User: The target is acylphosphatase, with this sequence: MRRIRLVIRGVVQGVGFRYSMQHIARGAGATGWVRNVTNGTVEAEVQGDAAAVETVLDWAAKGPRGGVVDGVSMTEMPTTPDESGFEIRRDA

The starting nanobody, numbered sequentially along its chain, is: EVQLQASGGGLVQAGGSLRLSCAASGRTIDGLDVAWFRQAPGKEREFVTAIGPITGRASYTDSVKGRFTISRDNAKNTVYLEMNSLKPEDTAVYYCATAENYIRGGRYRPGSFDYWGQGTQVTVSS

Folding the sequences together gives this model.
């Protein structure tokens, strides 16, 4: 069980990024959240077993068809016990 | 900031083995893509192998598959390259490298890496 914080840069807002990530994360069994940030990035926290987290991370590095991902930064985070779901949060 | 120190090169006969080390400081390696590149005289720096964060999935260039193995030792903050069945065409300066950004597997180009270690010379004689 691992948790990562992601900052995703590029043409990543207004292209369905958050909704696609939610779909991928739920399908992989990952929990956490994703949101747009006013500086133009997408930010997320992703928790799950190593395979689930890697699945979401690999997808995030590619992004949805209409977007362009220029980079993904990641930071290890403490896990959250009993977290369920993968949710889209209010913009920051 | 991360610093990398590559070591373990040397002279070996064809068919022999070497183990290279890439020791990291400033950041733990379990959160990093770490790659080995090599540069033979008169050639461009080329991708050899990489180990990713999270699951530690390894990627290899075709010419080294089955002969080279990359691994990570988190306790020593070090990535290893075990090189077996060495051939004269493996002769090169070997470099380890890492990046701030996550790198998708199979897209390991020199321009994707931010931090480079010093090279270590590997020479394979006939």
């Amino acid at each position: 069980m691992r948790r990562i914080r992601l900052v995703i840069r590029g043409v990543v807002q207004g292209v369905g990024f958050r909704y696609s990530m939610q779909h991928i994360a739920r399908g992989a069994g990952a929990t956490g959240w994703v949101r747009n940030v006013t500086n133009g990035t997408v930010e997320a926290e992703v928790q799950g077993d190593a395979a689930a987290v890697e699945t979401v991370l690999d997808w995030a590095a590619k992004g949805p068809r209409g977007g362009v991902v220029d980079g993904v930064s990641m930071t290890e985070m403490p896990t959250t016990p009993d977290e369920s779901g993968f949710e889209i949060r209010r913009d920051a | 900031e991360v610093q990398l120190q590559a070591s373990g090169g040397g002279l070996v006969q064809a068919g022999g083995s070497l183990r290279l080390s890439c020791a990291a400081s400033g950041r733990t390696i379990d959160g990093l893509d770490v790659a080995w590149f090599r540069q033979a005289p008169g050639k461009e720096r080329e991708f050899v192998t990489a180990i990713g964060p999270i699951t530690g999935r390894a990627s290899y260039t075709d010419s080294v598959k089955g002969r080279f193995t990359i691994s990570r030792d988190n306790a020593k903050n070090t990535v290893y390259l075990e090189m077996n069945s060495l051939k004269p065409e493996d002769t090169a300066v070997y470099y380890c490298a890492t990046a701030e950004n996550y790198i998708r597997g199979g897209r390991y180009r020199p321009g994707s890496f931010d931090y480079w270690g010093q090279g270590t010379q590997v020479t394979v004689s006939s």

Model: All structures and binding outcomes here are computed predictions, and none comes from an assay.

User: Could changing the binder's Tyr102 to Phe cost it some of its grip on the target?

Model: Yes, the predicted grip loosens. Tyr102, in the CDR3 loop, rests against the target's Leu57, Asp58 and Ala61, hydrogen-bonds to Asp58, and pairs backbone to backbone with Val72. Phe lacks the hydroxyl, which may matter, but the variant has no reliable modelled pose to confirm that. The starting design remains the baseline.

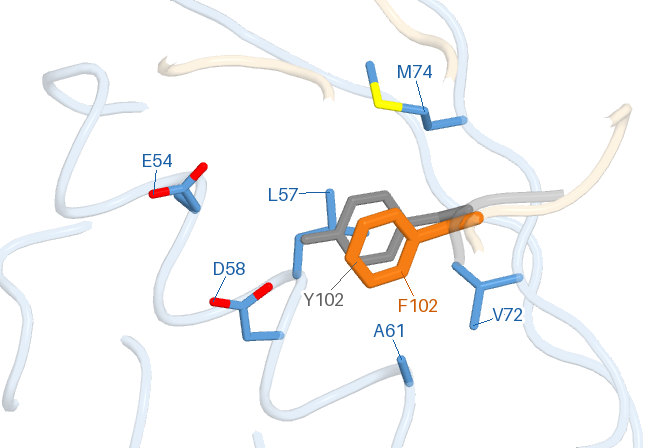
Tyr102 to Phe near the target's Leu57, Asp58, Ala61 and Val72, with the old side chain gray, the new one orange and target residues blue. The close-ups each come from a single predicted structure, whose polar contacts are dashed; the text goes by what most predictions agree on, which may be fewer bonds.

User: Explain what Gly31 to Leu and Thr55 to Ser together do to binding.

Model: They greatly enhance predicted binding. In CDR1, Gly31 only grazes the target's Met74, whereas Leu offers a nonpolar side chain that lies against Thr75 and Glu76. In CDR2, Ser55 gives up Thr's snug fit with the target's Ala50 and Glu54, but keeps the hydrogen bond to Glu54 and adds one through its backbone. The binder's Tyr102 also reaches the target's Met74, while its Ile54 loses several contacts. The credit cannot be split, and both changes enter the baseline.

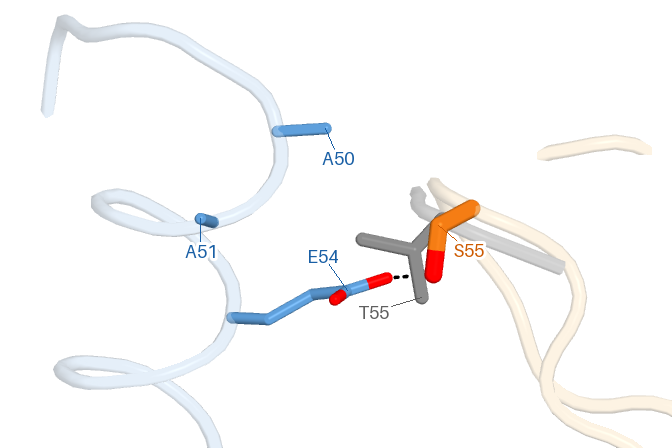
Thr55 to Ser beside the target's Ala50, Ala51 and Glu54.

User: Does Tyr102 to Met, with Arg104 to Asp, improve binding?

Model: No, the pair makes predicted binding much worse. Met102 holds no lasting contact where Tyr gripped the target's helix and strand. Asp104 removes a like-charge encounter with the target's Lys62, but abandons Arg's contacts with Ala61 and Lys62 and merely brushes Asp70. The whole binder shifts, and neither change is kept.

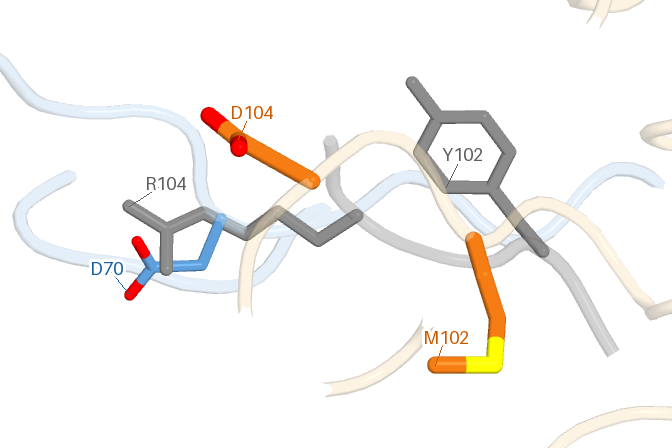
Tyr102 to Met and Arg104 to Asp near the target's Asp70, with the old binder overlaid on the new pose.

User: If Tyr102 to Phe were made on the current baseline, would you call the result a stronger or weaker binder?

Model: Much weaker, by prediction. Phe keeps the backbone pairing with the target's Val72 and touches Ala61 and Met74, but loses Leu57 and the hydrogen bond to Asp58. The binder's Arg57 also loses its salt bridge to that aspartate. The hydroxyl seems to help seat the ring, so Tyr stays.

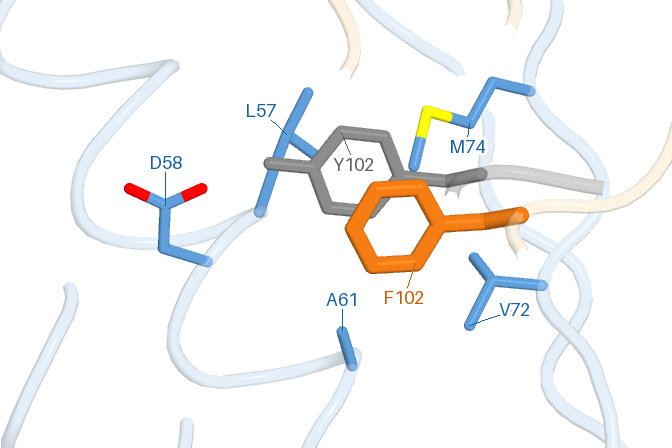
Tyr102 to Phe among the target's Leu57, Asp58, Ala61, Val72 and Met74.

User: Assuming the Gly105 to Ala variant were built, would it beat the baseline?

Model: Most likely, yes: predicted binding improves. Neither residue at this CDR3 position makes a stable contact with the target, so contacts don't explain the gain. Ala may steady the loop by limiting backbone freedom. It joins the baseline.

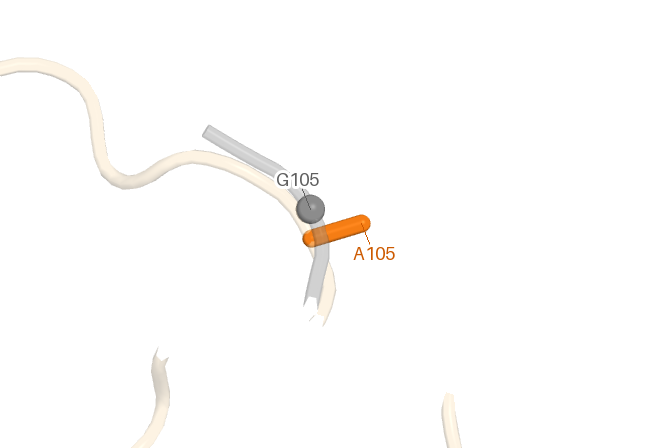
Gly105 to Ala, with no target residue near enough to draw.

User: Could Pro53 to Ser cost the binder some grip?

Model: No, the predicted grip stays about as before. In CDR2, Pro53 leans on the target's Met74, while Ser instead makes a backbone hydrogen bond to Arg2. The binder's Ile54 also bonds to that arginine, but its Asp30 loses a salt bridge there. The gains and losses appear to cancel, and Pro stays.

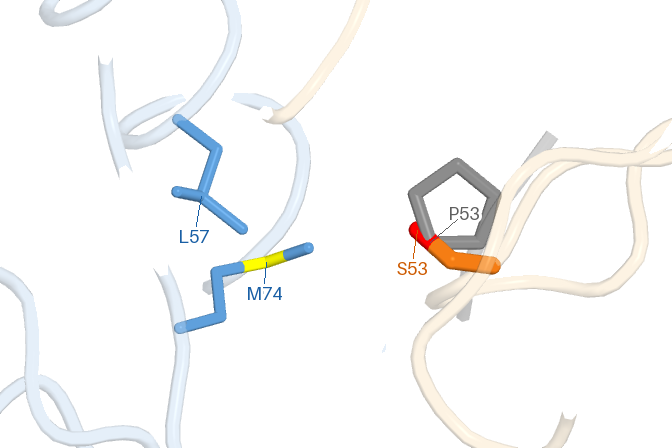
Pro53 to Ser near the target's Leu57 and Met74.

User: Explain what Tyr102 to Val does to binding.

Model: It severely impairs predicted binding. Val hardly reaches the target's Val72, and the contacts with Leu57, Ala61 and Met74 vanish along with the hydrogen bonds. A short, branched side chain probably cannot span the gap between the target's helix and strand. The baseline stands.

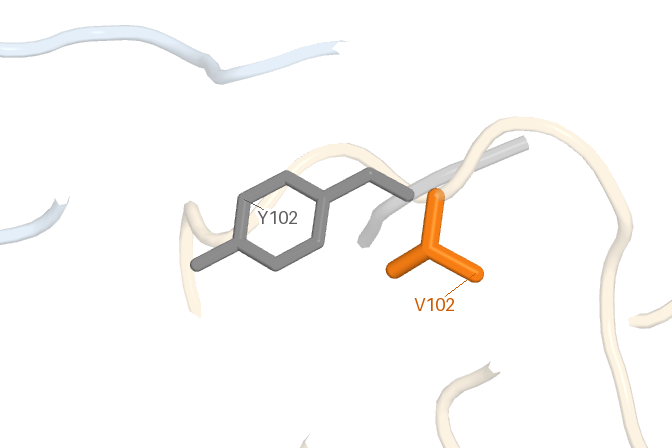
Tyr102 to Val, with the old binder overlaid on the new pose and no target residue near enough to draw.

User: Does Gly52 to Arg improve binding?

Model: Yes, according to the prediction. Gly52 in CDR2 has no persistent contact, while the long, positive Arg forms a salt bridge with the target's Asp58. The binder's Arg57 switches from Asp58 to Glu54, so both acids on this helix have a partner. That plausibly outweighs the contacts that the binder's Ile54 and Ser55 lose with the target's Glu54. Arg52 is carried forward.

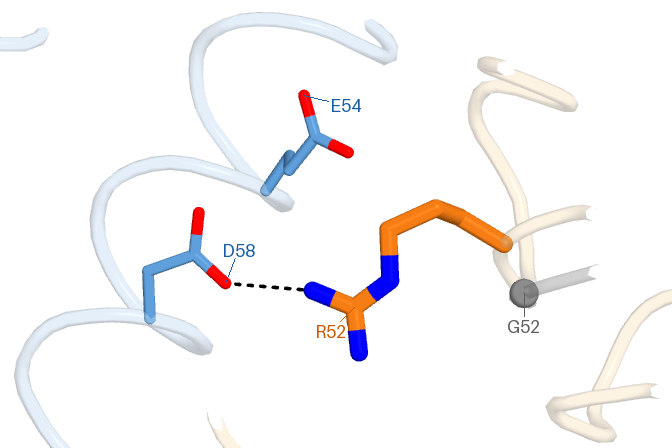
Gly52 to Arg beside the target's Glu54 and Asp58.

User: If the binder's Ile54 were changed to Trp, would the result be stronger or weaker?

Model: Far weaker, in the prediction. Ile54 in CDR2 nestles against the target's Arg2, Ile4 and Ala50. Trp keeps Arg2 and Ile4 and trades Ala50 for Val53, so lost contact hardly accounts for the drop. The large ring system may be too bulky for this mostly nonpolar spot. Ile stays.

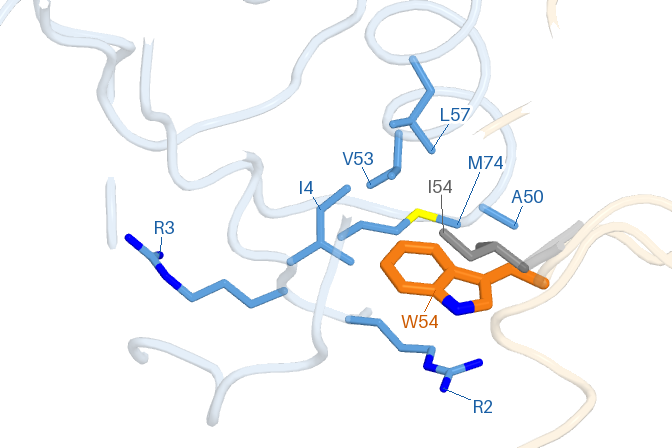
The binder's Ile54 to Trp among the target's Arg2, Ile4, Ala50 and Val53.

User: Assuming a variant with Ile54 to Phe and Asn101 to Gln were built, would it beat the baseline?

Model: Probably not; it is predicted to fall short. Phe54 leaves the target's Ala50 but spreads onto Val53, Leu57 and Met74. In CDR3, Asn101 lies along the target's Gly71 and Val72, and the longer Gln hydrogen-bonds to Val72 and Ser73. Extra contacts need not mean a better fit, though this step cannot show which change is responsible. Both are dropped.

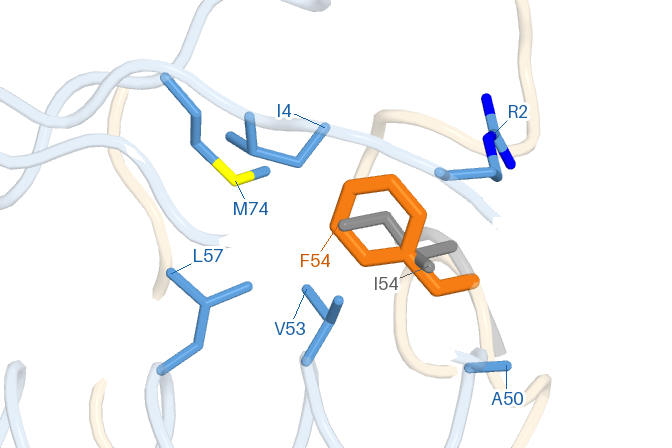
The binder's Ile54 to Phe among the target's Arg2, Ile4, Val53, Leu57 and Met74.

User: Could Arg52 to Lys, with Tyr102 to Leu, cost the binder some grip?

Model: No, the modelled grip is roughly unchanged. Lys52 preserves the salt bridge to the target's Asp58 and also touches Glu54. Leu102 loses Asp58 and Ala61 but retains Leu57, Met74 and the backbone pairing with Val72. So the hydroxyl is not indispensable in every setting, although added CDR2 contacts with the target's Val53 and Glu54 may be compensating. The baseline keeps Arg52 and Tyr102.

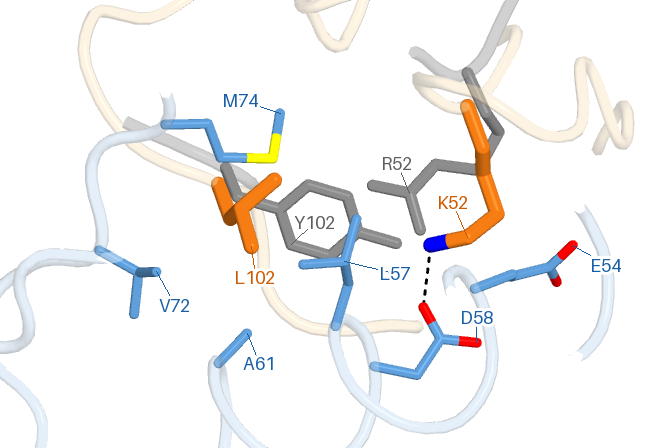
Tyr102 to Leu and Arg52 to Lys near the target's Glu54, Leu57, Asp58, Val72 and Met74.

User: Explain what Arg107 to Gly does to binding.

Model: It leaves predicted binding essentially unchanged. This CDR3 position does not consistently meet the target with either residue, which probably explains why so large a side chain can go unmissed. Arg107 stays.

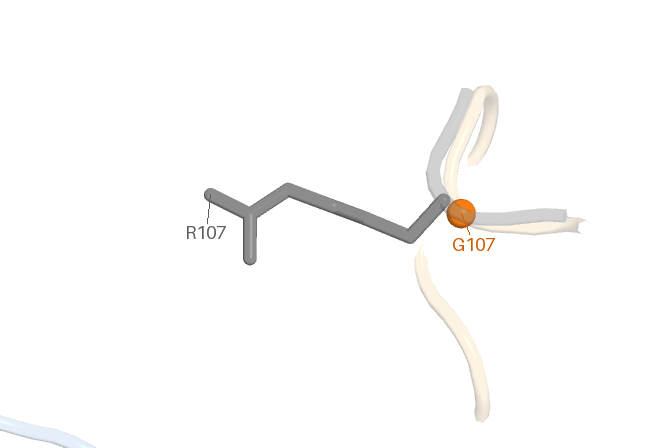
Arg107 to Gly, with no target residue near enough to draw.

User: Does the binder's Ile54 to Val improve binding?

Model: Yes, predicted binding improves. Val keeps the contact with the target's Ile4, exchanges Ala50 for Val53, and makes a backbone hydrogen bond to Arg2 where Ile simply rested against it. The binder's Ser55 also settles against the target's Glu54. A smaller nonpolar side chain may let the loop sit closer, and Val54 enters the baseline.

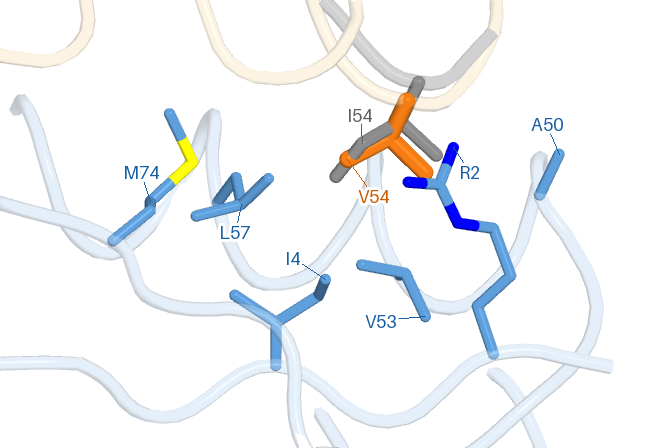
The binder's Ile54 to Val near the target's Arg2, Ile4, Ala50 and Val53.

User: If Tyr102 to Arg were made, would the binder be stronger or weaker?

Model: Much weaker, as modelled. Arg forms a salt bridge with the target's Asp58 and keeps Leu57, Met74 and the backbone pairing, but its side chain no longer fits against Ala61 or Val72. A charge may be unwelcome in this largely nonpolar site, especially with the binder's Arg52 and Arg57 already serving the target's Asp58. Tyr stays.

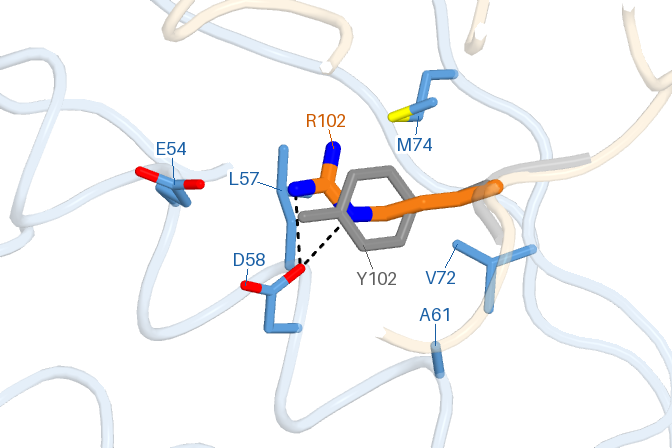
Tyr102 to Arg among the target's Leu57, Asp58, Ala61, Val72 and Met74.

User: Assuming a variant with Asp30 to Trp and Pro53 to Val were built, would it beat the baseline?

Model: Probably not; it is predicted to fall far short. Trp30 in CDR1 escapes Asp's like-charge neighbor, the target's Glu76, but replaces the salt bridge to Arg2 with a backbone hydrogen bond. The binder's new Val53 still touches the target's Met74 and also bonds to Arg2, while its Val54 loses the target's Ile4. The lost salt bridge could contribute, but it also disappears with Pro53 to Ser at no net predicted cost. Neither change is kept.

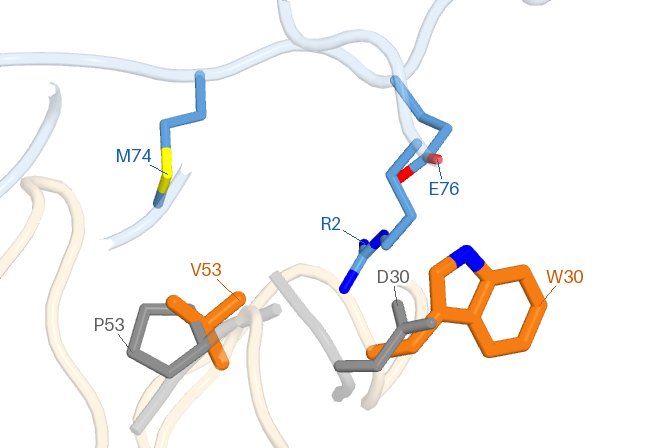
Asp30 to Trp and Pro53 to Val near the target's Arg2, Met74 and Glu76.

User: Could the binder's Val54 to Phe cost it some grip?

Model: Yes, the computed grip loosens. Phe touches more of the target, including Leu57 and Met74, but loses the backbone hydrogen bond to Arg2. The binder's Leu31 also leaves the target's Thr75. Together with the Trp result, this suggests that aromatic bulk here disturbs the fit. Val stays.

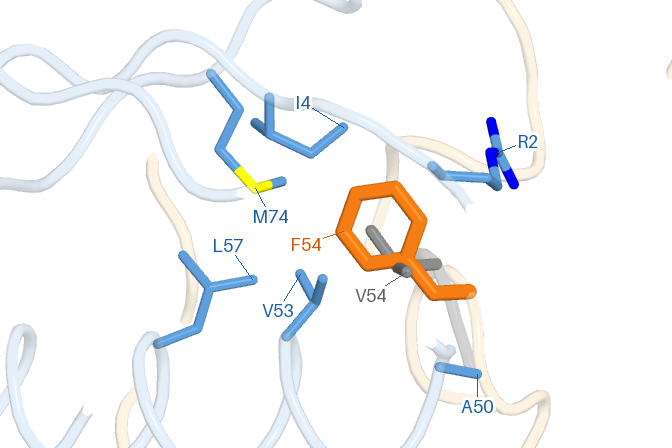
The binder's Val54 to Phe among the target's Arg2, Ile4, Val53, Leu57 and Met74.

User: Explain what the binder's Arg57 to Lys does to binding.

Model: It impairs predicted binding. In this baseline, Arg57 in CDR2 forms salt bridges with both Glu54 and Asp58 of the target, whereas Lys holds only Glu54. The charge is the same, but Arg's broad guanidinium group is probably better at spanning neighboring acids. Arg is retained.

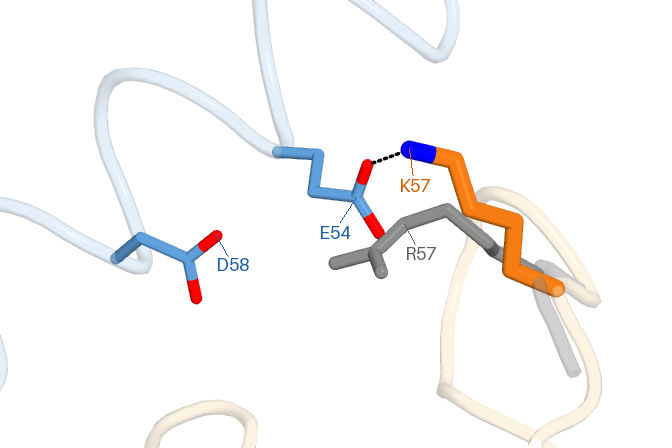
The binder's Arg57 to Lys beside the target's Glu54 and Asp58.

User: Does Ser55 to Asn improve binding?

Model: No, it makes predicted binding far worse. Both residues touch the target's Glu54 and hydrogen-bond to it, so the local contacts don't explain the drop. The larger amide may nudge the binder, whose Tyr102 side chain loses its fit against the target's Val72. Ser stays.

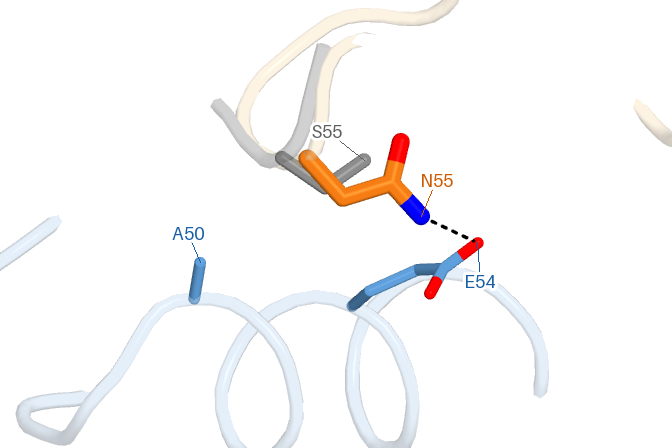
Ser55 to Asn beside the target's Ala50 and Glu54.

User: If Leu31 to Tyr were made, would you call the binder stronger or weaker?

Model: Far weaker, by prediction. Leu lies against the target's Thr75 and Glu76, whereas Tyr only skims Met74, and the binder's Asp30 loses its salt bridge to the target's Arg2. The rigid ring apparently cannot settle along the strand as Leu does, so Leu stays.

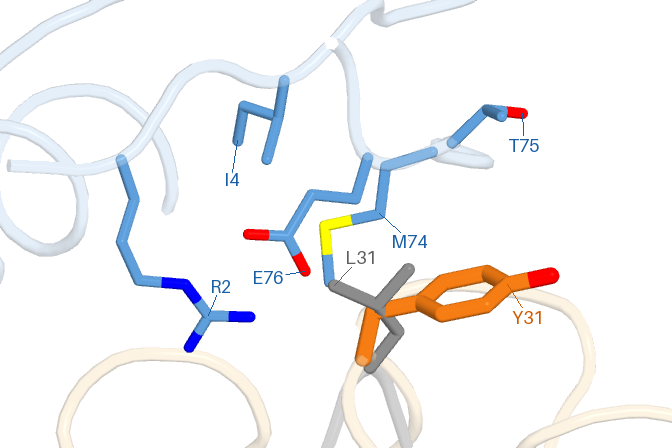
Leu31 to Tyr near the target's Arg2, Met74, Thr75 and Glu76.

User: Which design is best overall, and what does this target want from a binder?

Model: The best carries Gly31 to Leu, Gly52 to Arg, Ile54 to Val, Thr55 to Ser and Gly105 to Ala. It has a confidently modelled interface and is predicted to bind far better than the start.

Its sequence is: EVQLQASGGGLVQAGGSLRLSCAASGRTIDLLDVAWFRQAPGKEREFVTAIRPVSGRASYTDSVKGRFTISRDNAKNTVYLEMNSLKPEDTAVYYCATAENYIRAGRYRPGSFDYWGQGTQVTVSS

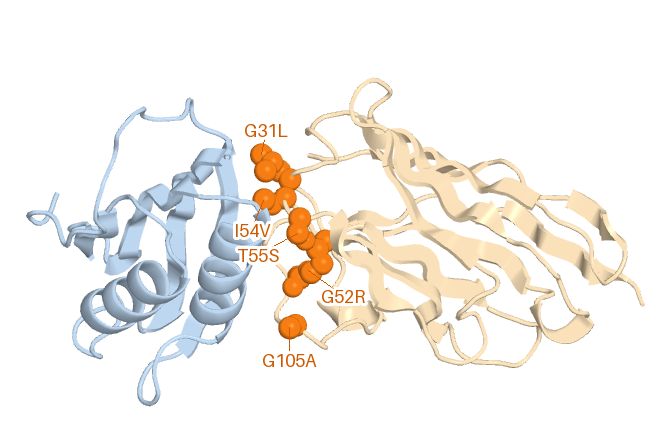
The final complex, with the target pale blue, the binder pale orange and side chains that differ from the start as orange spheres.

The predictions favor Tyr at binder position 102, lying across the target's Leu57, Ala61, Val72 and Met74, hydrogen-bonding to Asp58 and pairing with Val72's backbone. Only Leu, tested alongside Lys52, keeps level with it. They also favor positive charge facing the target's acidic Glu54 and Asp58, supplied by the binder's Arg52 and Arg57, with Arg preferred over Lys at 57.

Elsewhere they favor modest side chains on the binder: Val54 against the target's Ile4 and Val53, Ser55 at the target's Glu54, Leu31 along the target's Thr75 and Glu76, and Ala105 away from direct contact. The binder's Asp30, Pro53, Asn101 and Arg104 complete the interface, though their individual worth is less clear.

The predictions argue against Phe, Val or Arg at binder position 102, aromatic rings at 54, Tyr at 31 and Asn at 55. On this surface, they favor a side chain that fits over one that simply touches more.